The target is a DUF2577 domain-containing protein from Paenibacillus.

Target sequence, possibly a single domain of the protein: MLDVIKKAGIGAVEAGQPVQVQFGQVVSLQPLAVRLDQRLTLPSGALVVPESLAARVLAVGDSLILLRMQGGQSYVVLDRMVTP

Starting antibody Fv, with heavy and light chains each numbered sequentially: VH: EVQLVESGPALVKPTQTLTLTCSFSGFSLSPSFTIISWIRQPPGKALEWLALILIARSEDYITYSSSLKTRLTISKDTSKSQVVLTMTNMDPVDTATYYCARNPTQGDSLQEALDLWGRGTLVTVSS VL: QPVLTQPPSASGTPGQRVTISCSGSSSNIGGNYISWYQQVPGTAPKLLIYGDDERPSGVPDRFSGSKSATSASLAISGLQSEDEADYYCAAMNLSNGWYWVFGGGTKLTVL

Here is the predicted structure of the unmutated complex.
């Protein structure tokens, strides 16, 4: 009984597309677009670019760390990943 | 049900301007982005991409086939759920079936594929 | 010259496996997702494979896709007479402007 209720609750949350860390790669600069690991591409309208990152020069091929907003309608770009 | 339907004249005289309309239902041009492409196919020949429009919240993004861009204009009419392609100076070699097609979306993300195509409209340019 | 190259024709007998190739540069193939379209004569193209190897709902699992750096391949196992159609590969370029590139198409004949 309790396990079935827990599974149903998890399924309802996941269907709502909760906040999650995502990783992507810049595939276009004009317009800005980022390709995710799930073979989905986020155009500029789906991205929220912070002012601190907007002042930096991005390049095609750059790896980004993103935060998916609740519901999956917007993604905040947290930062560019560097190659160690 | 999500649908795309092309409409326009079946016959065009050389030098005339062709106007094609892609009408769609079951989804909206706003509030999220939508990508609509125009593709043509001469009888018995391969598919040829002509133009696309990315309809976005801020600014639309438009690209054209490099070989045809001086002859093509793509626009939207969001109140009618339509995308319009205009092609100037038609010639008999432009005889083709013209399709509009859409990239699928999941929320505000897109897949790099054309999952929905209209049935096509044959445009014949008389000699 | 076409950016994506397909053989103009292919053939097989019912029950066999057939592959259709799509060749190009590493930027056109390896750098992009490849999709495949089936066009039965007199009809509009239909999406068959996307994301190199994913099938949309309703496409039988006897259709499969694969990709390497300069080549993509569509495989049809258990070939059936209704598979007789034209097949196109395509890629969407995003890095130098957004546009579609189609292969020249392959006419598949079921013998």
């Amino acid at each position: 009984m309790l396990d079935v209720i827990k599974k149903a609750g998890i399924g309802a949350v996941e269907a709502g597309q909760p906040v999650q860390v995502q990783f992507g790669q810049v595939v276009s600069l004009q317009p800005l677009a980022v390709r995710l690991d799930q073979r989905l591409t986020l155009p500029s309208g789906a991205l929220v670019v912070p002012e601190s990152l907007a002042a930096r020069v991005l390049a095609v091929g750059d790896s980004l760390i993103l935060l998916r907003m609740q519901g999956g309608q917007s993604y905040v770009v947290l930062d560019r990943m560097v190659t160690p | 049900e999500v649908q795309l339907v092309e409409s326009g004249p079946a016959l065009v005289k050389p030098t005339q301007t062709l106007t094609l309309t892609c009408s769609f239902s079951g989804f909206s041009l706003s509030p999220s982005f939508t990508i609509i492409s125009w593709i043509r196919q001469p009888p018995g020949k391969a598919l040829e991409w002509l133009a696309l429009i990315l309809i976005a919240r801020s600014e639309d993004y438009i690209t054209y086939s490099s070989s045809l861009k001086t002859r093509l204009t793509i626009s939207k009419d969001t109140s009618k759920s339509q995308v319009v392609l205009t092609m100037t100076n038609m010639d008999p070699v432009d005889t083709a079936t013209y399709y509009c097609a859409r990239n699928p979306t999941q929320g505000d993300s897109l897949q790099e594929a054309l999952d929905l195509w209209g049935r096509g409209t044959l445009v014949t340019v008389s000699s | 010259q076409p950016v994506l190259t397909q053989p103009p024709s292919a053939s097989g007998t019912p029950g066999q496996r057939v592959t259709i190739s799509c060749s190009g540069s590493s930027s056109n193939i390896g750098g992009n997702y490849i999709s495949w379209y089936q066009q039965v004569p007199g009809t509009a193209p239909k999406l068959l494979i996307y994301g190199d190897d994913e099938r949309p709902s309703g496409v039988p699992d006897r259709f499969s896709g694969s990709k390497s750096a300069t080549s993509a391949s569509l495989a049809i196992s258990g070939l059936q007479s209704e598979d007789e159609a034209d097949y196109y590969c395509a890629a969407m370029n995003l890095s130098n402007g957004w546009y579609w590139v189609f292969g020249g198409g392959t006419k598949l004949t079921v013998l």

Every structure and outcome described here comes from computation, and none reflects a measured affinity.

Round 1 changes R to H at position 57 of the heavy chain, in CDR-H2, and computed binding stays about level. The comparison is with the reference, meaning the best design so far, which for now is the starting antibody. That antibody has no reliably predicted position on the target, so there are no contacts to assign to its arginine. The shorter, mostly neutral histidine makes no consistent contact either, and the mutation is not kept.

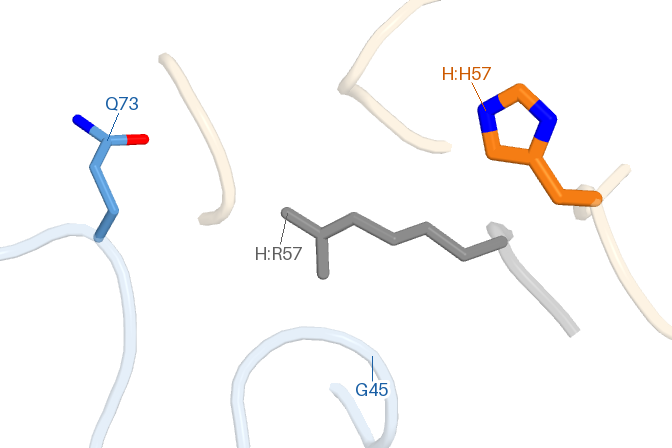
Heavy R to H at position 57 near target G45 and Q73, with the old side chain in gray, the new one in orange and target residues in blue. The close-ups each come from a single predicted structure, whose polar contacts are dashed; a bond that most other predictions lack is treated as absent in the text.

Round 2 pairs two heavy-chain mutations, Y to R at position 61 in CDR-H2 and S to P at position 109 in CDR-H3, and the result is a predicted loss. One trades an aromatic ring for a positive charge, while the other restricts the backbone and removes its NH group. Neither the reference nor the variant docks convincingly, so the loss cannot be traced to a contact. Both mutations are dropped.

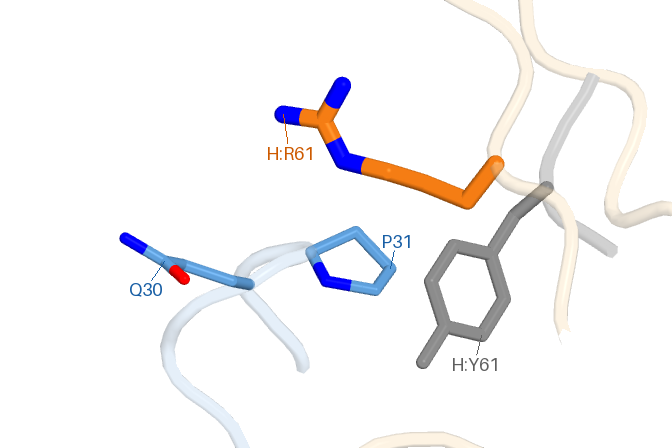
Heavy Y to R at position 61, shown with target Q30 and P31.

In round 3, heavy CDR-H3 takes D to Y at position 108 and E to Q at position 112. The variant scores below the reference. Together these mutations strip two negative charges from the loop and add a bulky ring, but the binding mode remains uncertain and gives no way to tell which change matters. The starting design stays in place.

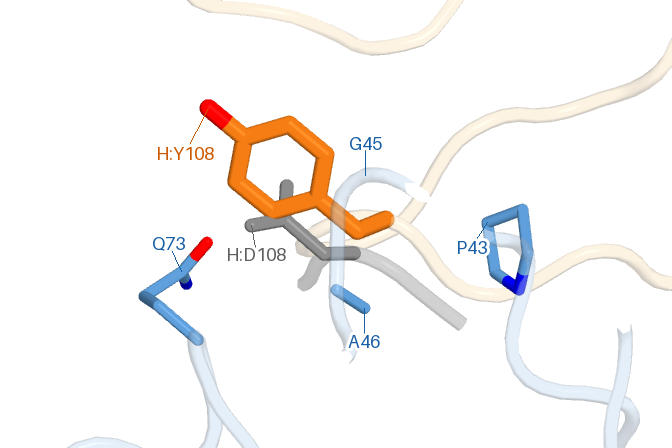
Heavy D to Y at position 108, shown with target P43, G45, A46 and Q73.

Round 4 combines F to I at heavy position 33, in CDR-H1, with D to G at heavy position 108. Computed binding goes down. Isoleucine keeps position 33 hydrophobic without the ring, and glycine should make CDR-H3 more flexible. There is still no dependable model of the complex to explain the drop, and the pair is discarded.

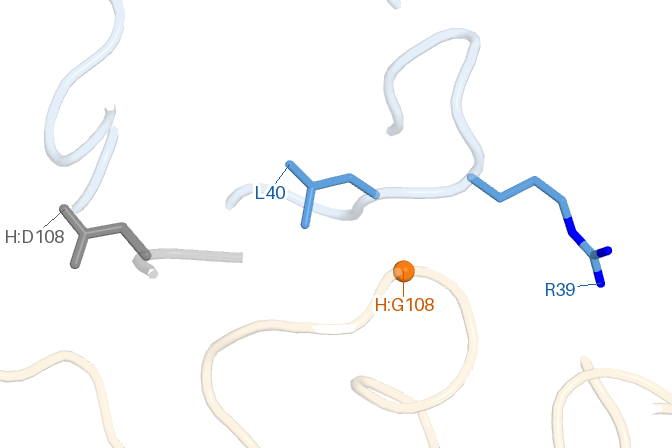
Heavy D to G at position 108 with target R39 and L40, the old binder superimposed on the new pose.

Round 5 tries E to Q at heavy position 112 again, now with L to Y at light position 94 in CDR-L3, and the combination is computed to be unfavorable. Neither residue has trustworthy contacts before or after. Both variants that neutralize heavy E112 have fallen short, which could mean its charge is useful, although each carries a second mutation that might be responsible. The reference is unchanged.

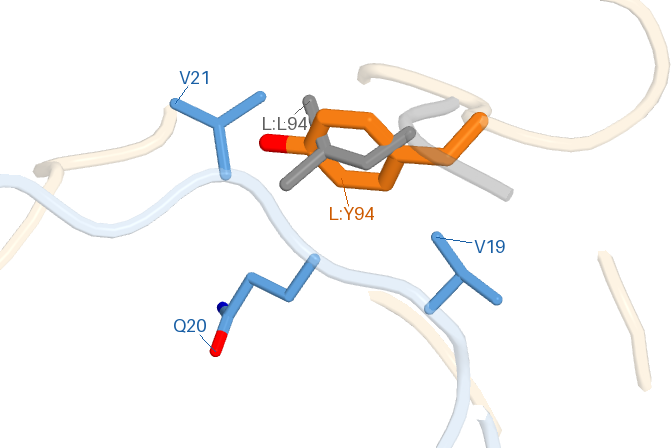
Light L to Y at position 94 with target V19, Q20 and V21, the old binder superimposed on the new pose.

Round 6 returns to heavy position 57 with R to K, and predicted binding hardly moves. Lysine preserves the positive charge, and the antibody's placement is as unsettled as before. With arginine, histidine and lysine performing alike, this position seems to have little influence in the starting design. The arginine stays.

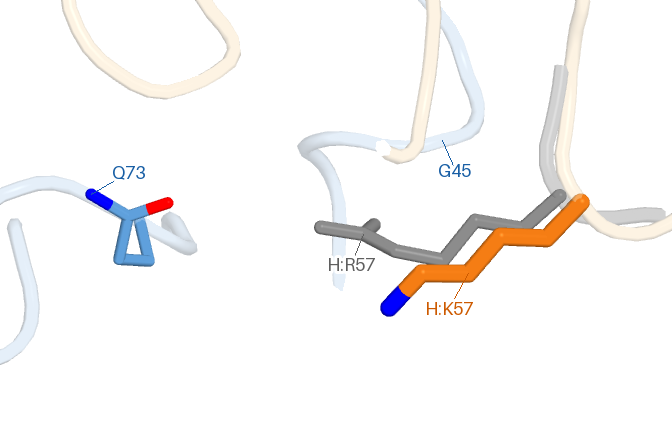
Heavy R to K at position 57, shown with target G45 and Q73.

Round 7 introduces Y to W at heavy position 61 and D to S at heavy position 108. The variant scores about the same as the reference. Unlike the reference, it does offer contacts to examine: heavy W61 rests against target Q30 and P31, while heavy S108 touches target A46 and Q73 and hydrogen-bonds to the backbone of G72. These are plausible pairings, but they bring no clear predicted advantage, and neither mutation is carried forward.

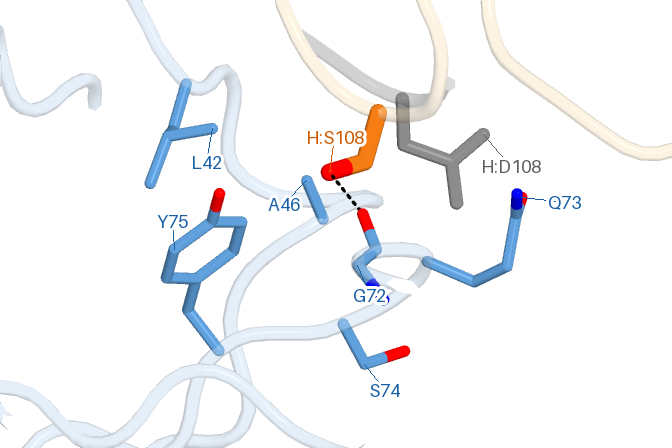
Heavy D to S at position 108, shown with target L42, A46, G72, Q73, S74 and Y75.

Round 8 makes L to F at heavy position 110, in CDR-H3, and Y to S at light position 33, in CDR-L1. Computed binding goes up. Where the reference has no settled pose, the variant places heavy F110 against target T41 and P43, with a hydrogen bond joining its backbone to that of T41. Light S33 hydrogen-bonds to the backbone of target Q38.

Target T41 lies in a strand, so the backbone bond may hold CDR-H3 in register while the flat ring covers the neighboring proline. The small serine may also let CDR-L1 approach more closely than tyrosine would. The two contributions cannot be separated, and both mutations enter the new reference.

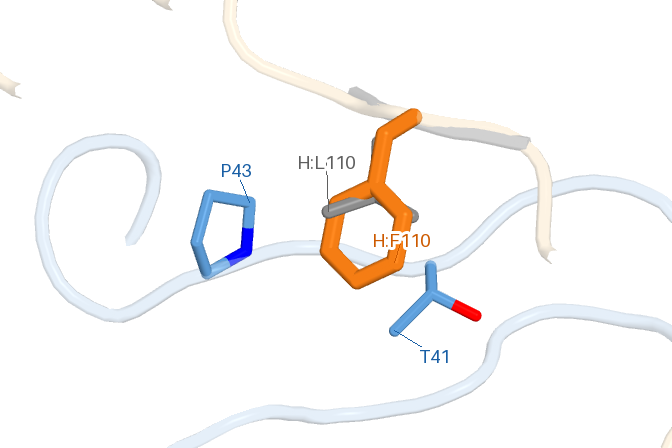
Heavy L to F at position 110, shown with target T41 and P43.

Round 9 changes W to L at light position 98, in CDR-L3, and brings a large predicted loss. In the reference, this tryptophan lies across target S28, P31 and A33 and forms a hydrogen bond with S28. With leucine, the antibody no longer has a reliable pose. Leucine is hydrophobic too, but it lacks both the broad face and the NH donor of the indole ring, so this patch probably needs more than a greasy side chain. Because the mutation is made alone, it is direct evidence for the value of light W98, which is retained.

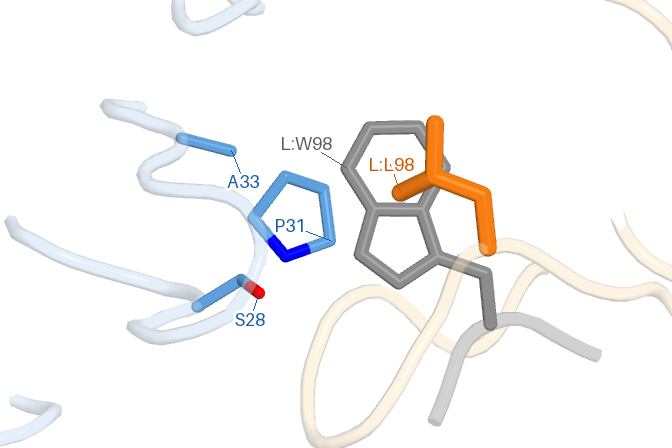
Light W to L at position 98, shown with target S28, P31 and A33.

In round 10, Q to I at heavy position 106 in CDR-H3 is expected to enhance affinity. The glutamine sits against target L40, whereas the isoleucine only grazes it, so the contacts do not account for the gain. A nonpolar neighbor may suit the leucine better than an amide does, or the branched side chain may steady the loop. Heavy I106 becomes part of the reference.

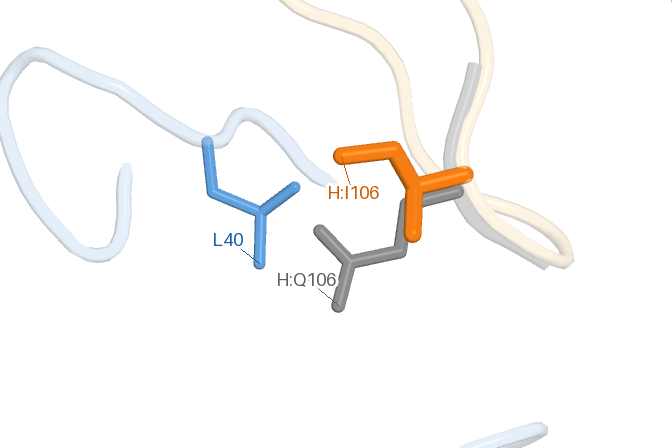
Heavy Q to I at position 106, shown with target L40.

Round 11 alters heavy CDR-H3 on both sides of F110, with S to R at position 109 and Q to L at position 111. The variant scores far below the reference. The serine touches target L40 and L42, while the arginine keeps only L42. At position 111, a glancing contact with target R39 grows into fuller contact with R39 and L40.

Elsewhere, light N32 and D52 both lose their hydrogen bonds to target Q38. A long charged side chain among leucines could be costly, and the altered loop may shift the light chain, but neither mutation can be blamed alone. Both are left behind.

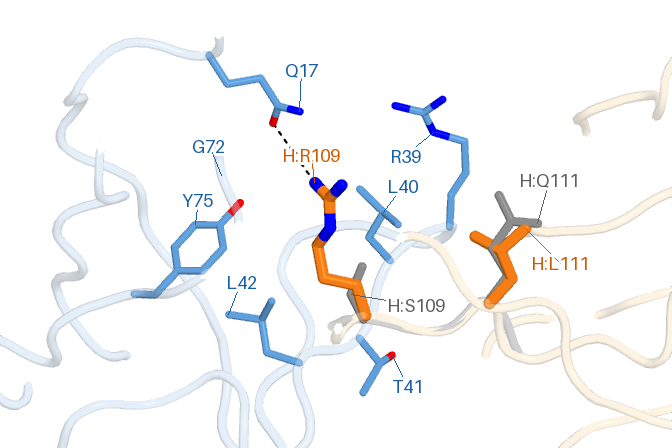
Heavy S to R at position 109 and Q to L at position 111, shown with target Q17, R39, L40, T41, L42, G72 and Y75.

Round 12 reverses an earlier mutation, F to L at heavy position 110, and adds L to E at light position 94. Computed binding goes down sharply. In the reference, heavy F110 covers target T41 and P43 and makes its backbone bond to T41. Light L94 leans on target V27 and hydrogen-bonds to S28 through its own backbone.

The variant cannot be placed with any certainty. Removing the ring from one hydrophobic contact and putting a charge into another could each do harm, and this round cannot divide the cost between them. The reference keeps both residues.

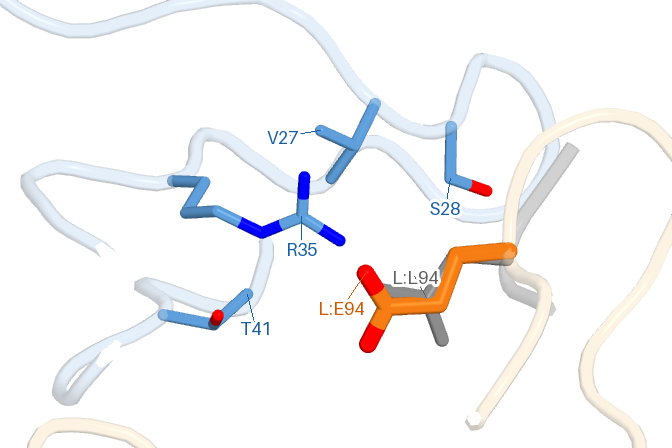
Light L to E at position 94 with target V27, S28, R35 and T41, the variant superimposed on the earlier design's pose.

Round 13 brings D to N at heavy position 108 and S to D at light position 33, for a predicted gain. Heavy D108 touches only target A46. The asparagine keeps that contact and also reaches target Q73, hydrogen-bonding to both its backbone and its side chain. An amide can donate hydrogen bonds as well as accept them, which may be why it fits here.

On the light chain, D33 gives up the serine's bond to the backbone of target Q38 but stays against that residue and forms a salt bridge with target R35. Light N32 loses its backbone hydrogen bond to Q38, and light D52 loses its contact there too. The exchange is favorable overall in the model, with the credit shared, and both mutations are adopted.

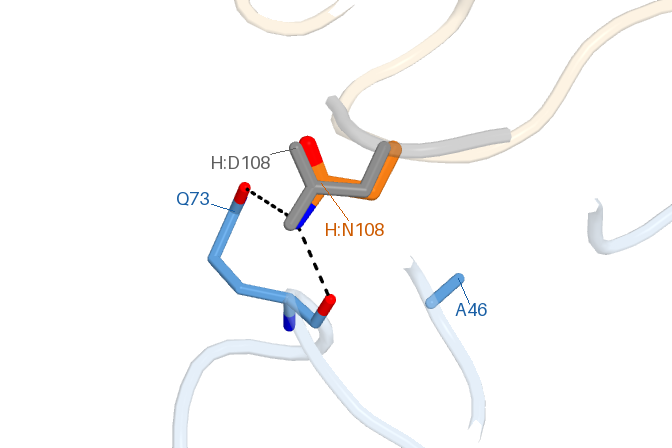
Heavy D to N at position 108, shown with target A46 and Q73.

Round 14 tests S to L at heavy position 109 on its own, and it is expected to reduce affinity. The serine in this reference touches just target L40, while the leucine reaches L36, L40, T41 and L42. Meanwhile, heavy N108 loses contact with target A46. The extra hydrophobic contact looks attractive, but the bulk may push the loop away from its preferred fit. Proline and arginine at 109 also appear in losing variants, though with partner mutations, which is consistent with this spot favoring a small, adaptable residue. Serine remains.

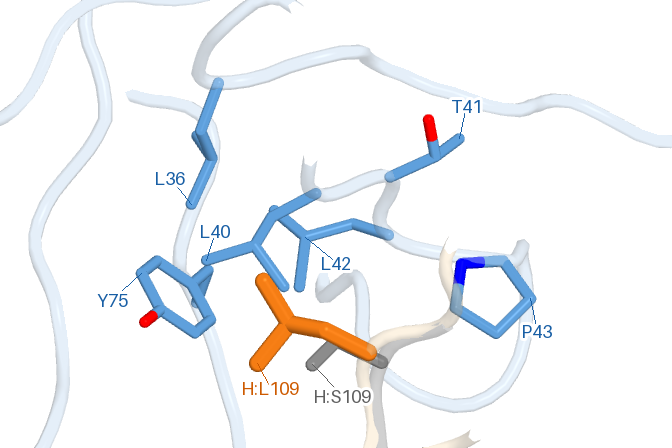
Heavy S to L at position 109, shown with target L36, L40, T41, L42, P43 and Y75.

Round 15 combines F to V at heavy position 33 with A to Q at heavy position 56, in CDR-H2, and the variant scores above the reference. Valine maintains the contact that phenylalanine makes with target P43. The alanine has no consistent contact, whereas the longer glutamine hydrogen-bonds to target S44 and the backbone of G45, in a short helical turn.

Nearby, heavy L54 now meets target P43, and heavy S58 gains a bond to the G45 backbone. In exchange, heavy N108 no longer nestles against target A46 and Q73, although its hydrogen bonds to Q73 survive, and light D33 loses its salt bridge with target R35. The smaller valine may make room for CDR-H2 to settle while glutamine supplies the polar reach, but their effects are not separated. Both are kept.

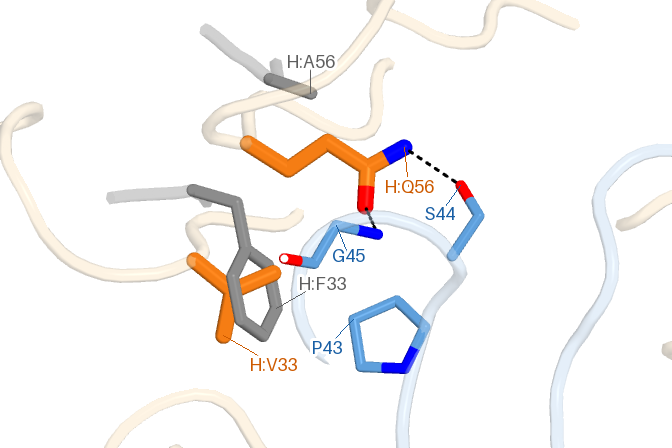
Heavy A to Q at position 56 and F to V at position 33, shown with target P43, S44 and G45.

This variant is the best design overall, scoring far above the start and forming a confidently predicted interface. Its heavy chain carries F to V at 33, A to Q at 56, Q to I at 106, D to N at 108 and L to F at 110. Its light chain carries Y to D at 33, reached by way of serine.

Final sequence: VH: EVQLVESGPALVKPTQTLTLTCSFSGFSLSPSVTIISWIRQPPGKALEWLALILIQRSEDYITYSSSLKTRLTISKDTSKSQVVLTMTNMDPVDTATYYCARNPTIGNSFQEALDLWGRGTLVTVSS VL: QPVLTQPPSASGTPGQRVTISCSGSSSNIGGNDISWYQQVPGTAPKLLIYGDDERPSGVPDRFSGSKSATSASLAISGLQSEDEADYYCAAMNLSNGWYWVFGGGTKLTVL

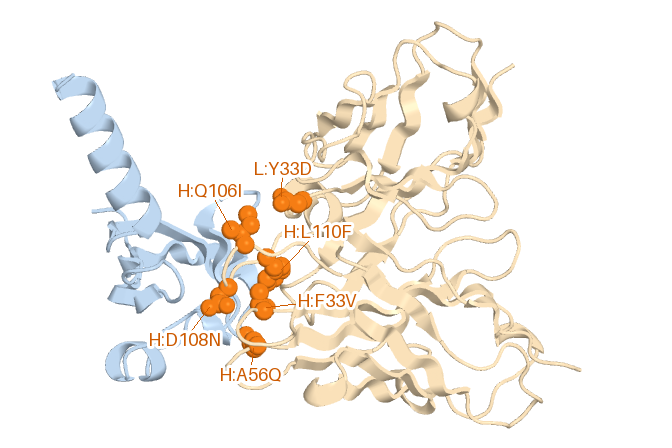
The whole final complex, with the target in pale blue, the binder in pale orange and side chains that differ from the start as orange spheres.

For this target, the predictions favor a binder that follows the stretch from Q38 to G45. Heavy F110 lies at its center, pairing with the backbone of target T41 and sharing P43 with the hydrophobic heavy V33 and L54. Heavy I106 gives target L40 a nonpolar partner. On the neighboring patch, the best-supported requirement is tryptophan at light 98, over target S28, P31 and A33. It is joined by light L94 on target V27, light S95 on V60 and heavy Y61 on P31.

Around these contacts, the models favor neutral hydrogen-bonding side chains: heavy Q56 and S58 for target S44 and G45, heavy N108 for Q73, and heavy Q111 for the backbone of R39. Acidic residues meet the target's arginines, with heavy E112 bridging to R35 and light E54 to R39, which light Y50 also touches. Light D33 rests against target Q38.

The predictions argue most directly against replacing light W98 with a smaller aliphatic residue or adding bulk at heavy 109, even when that bulk makes more contact. On weaker evidence from paired mutations, they also discourage removing the ring at heavy 110, making heavy 111 hydrophobic, neutralizing heavy E112 or putting a charge at light 94.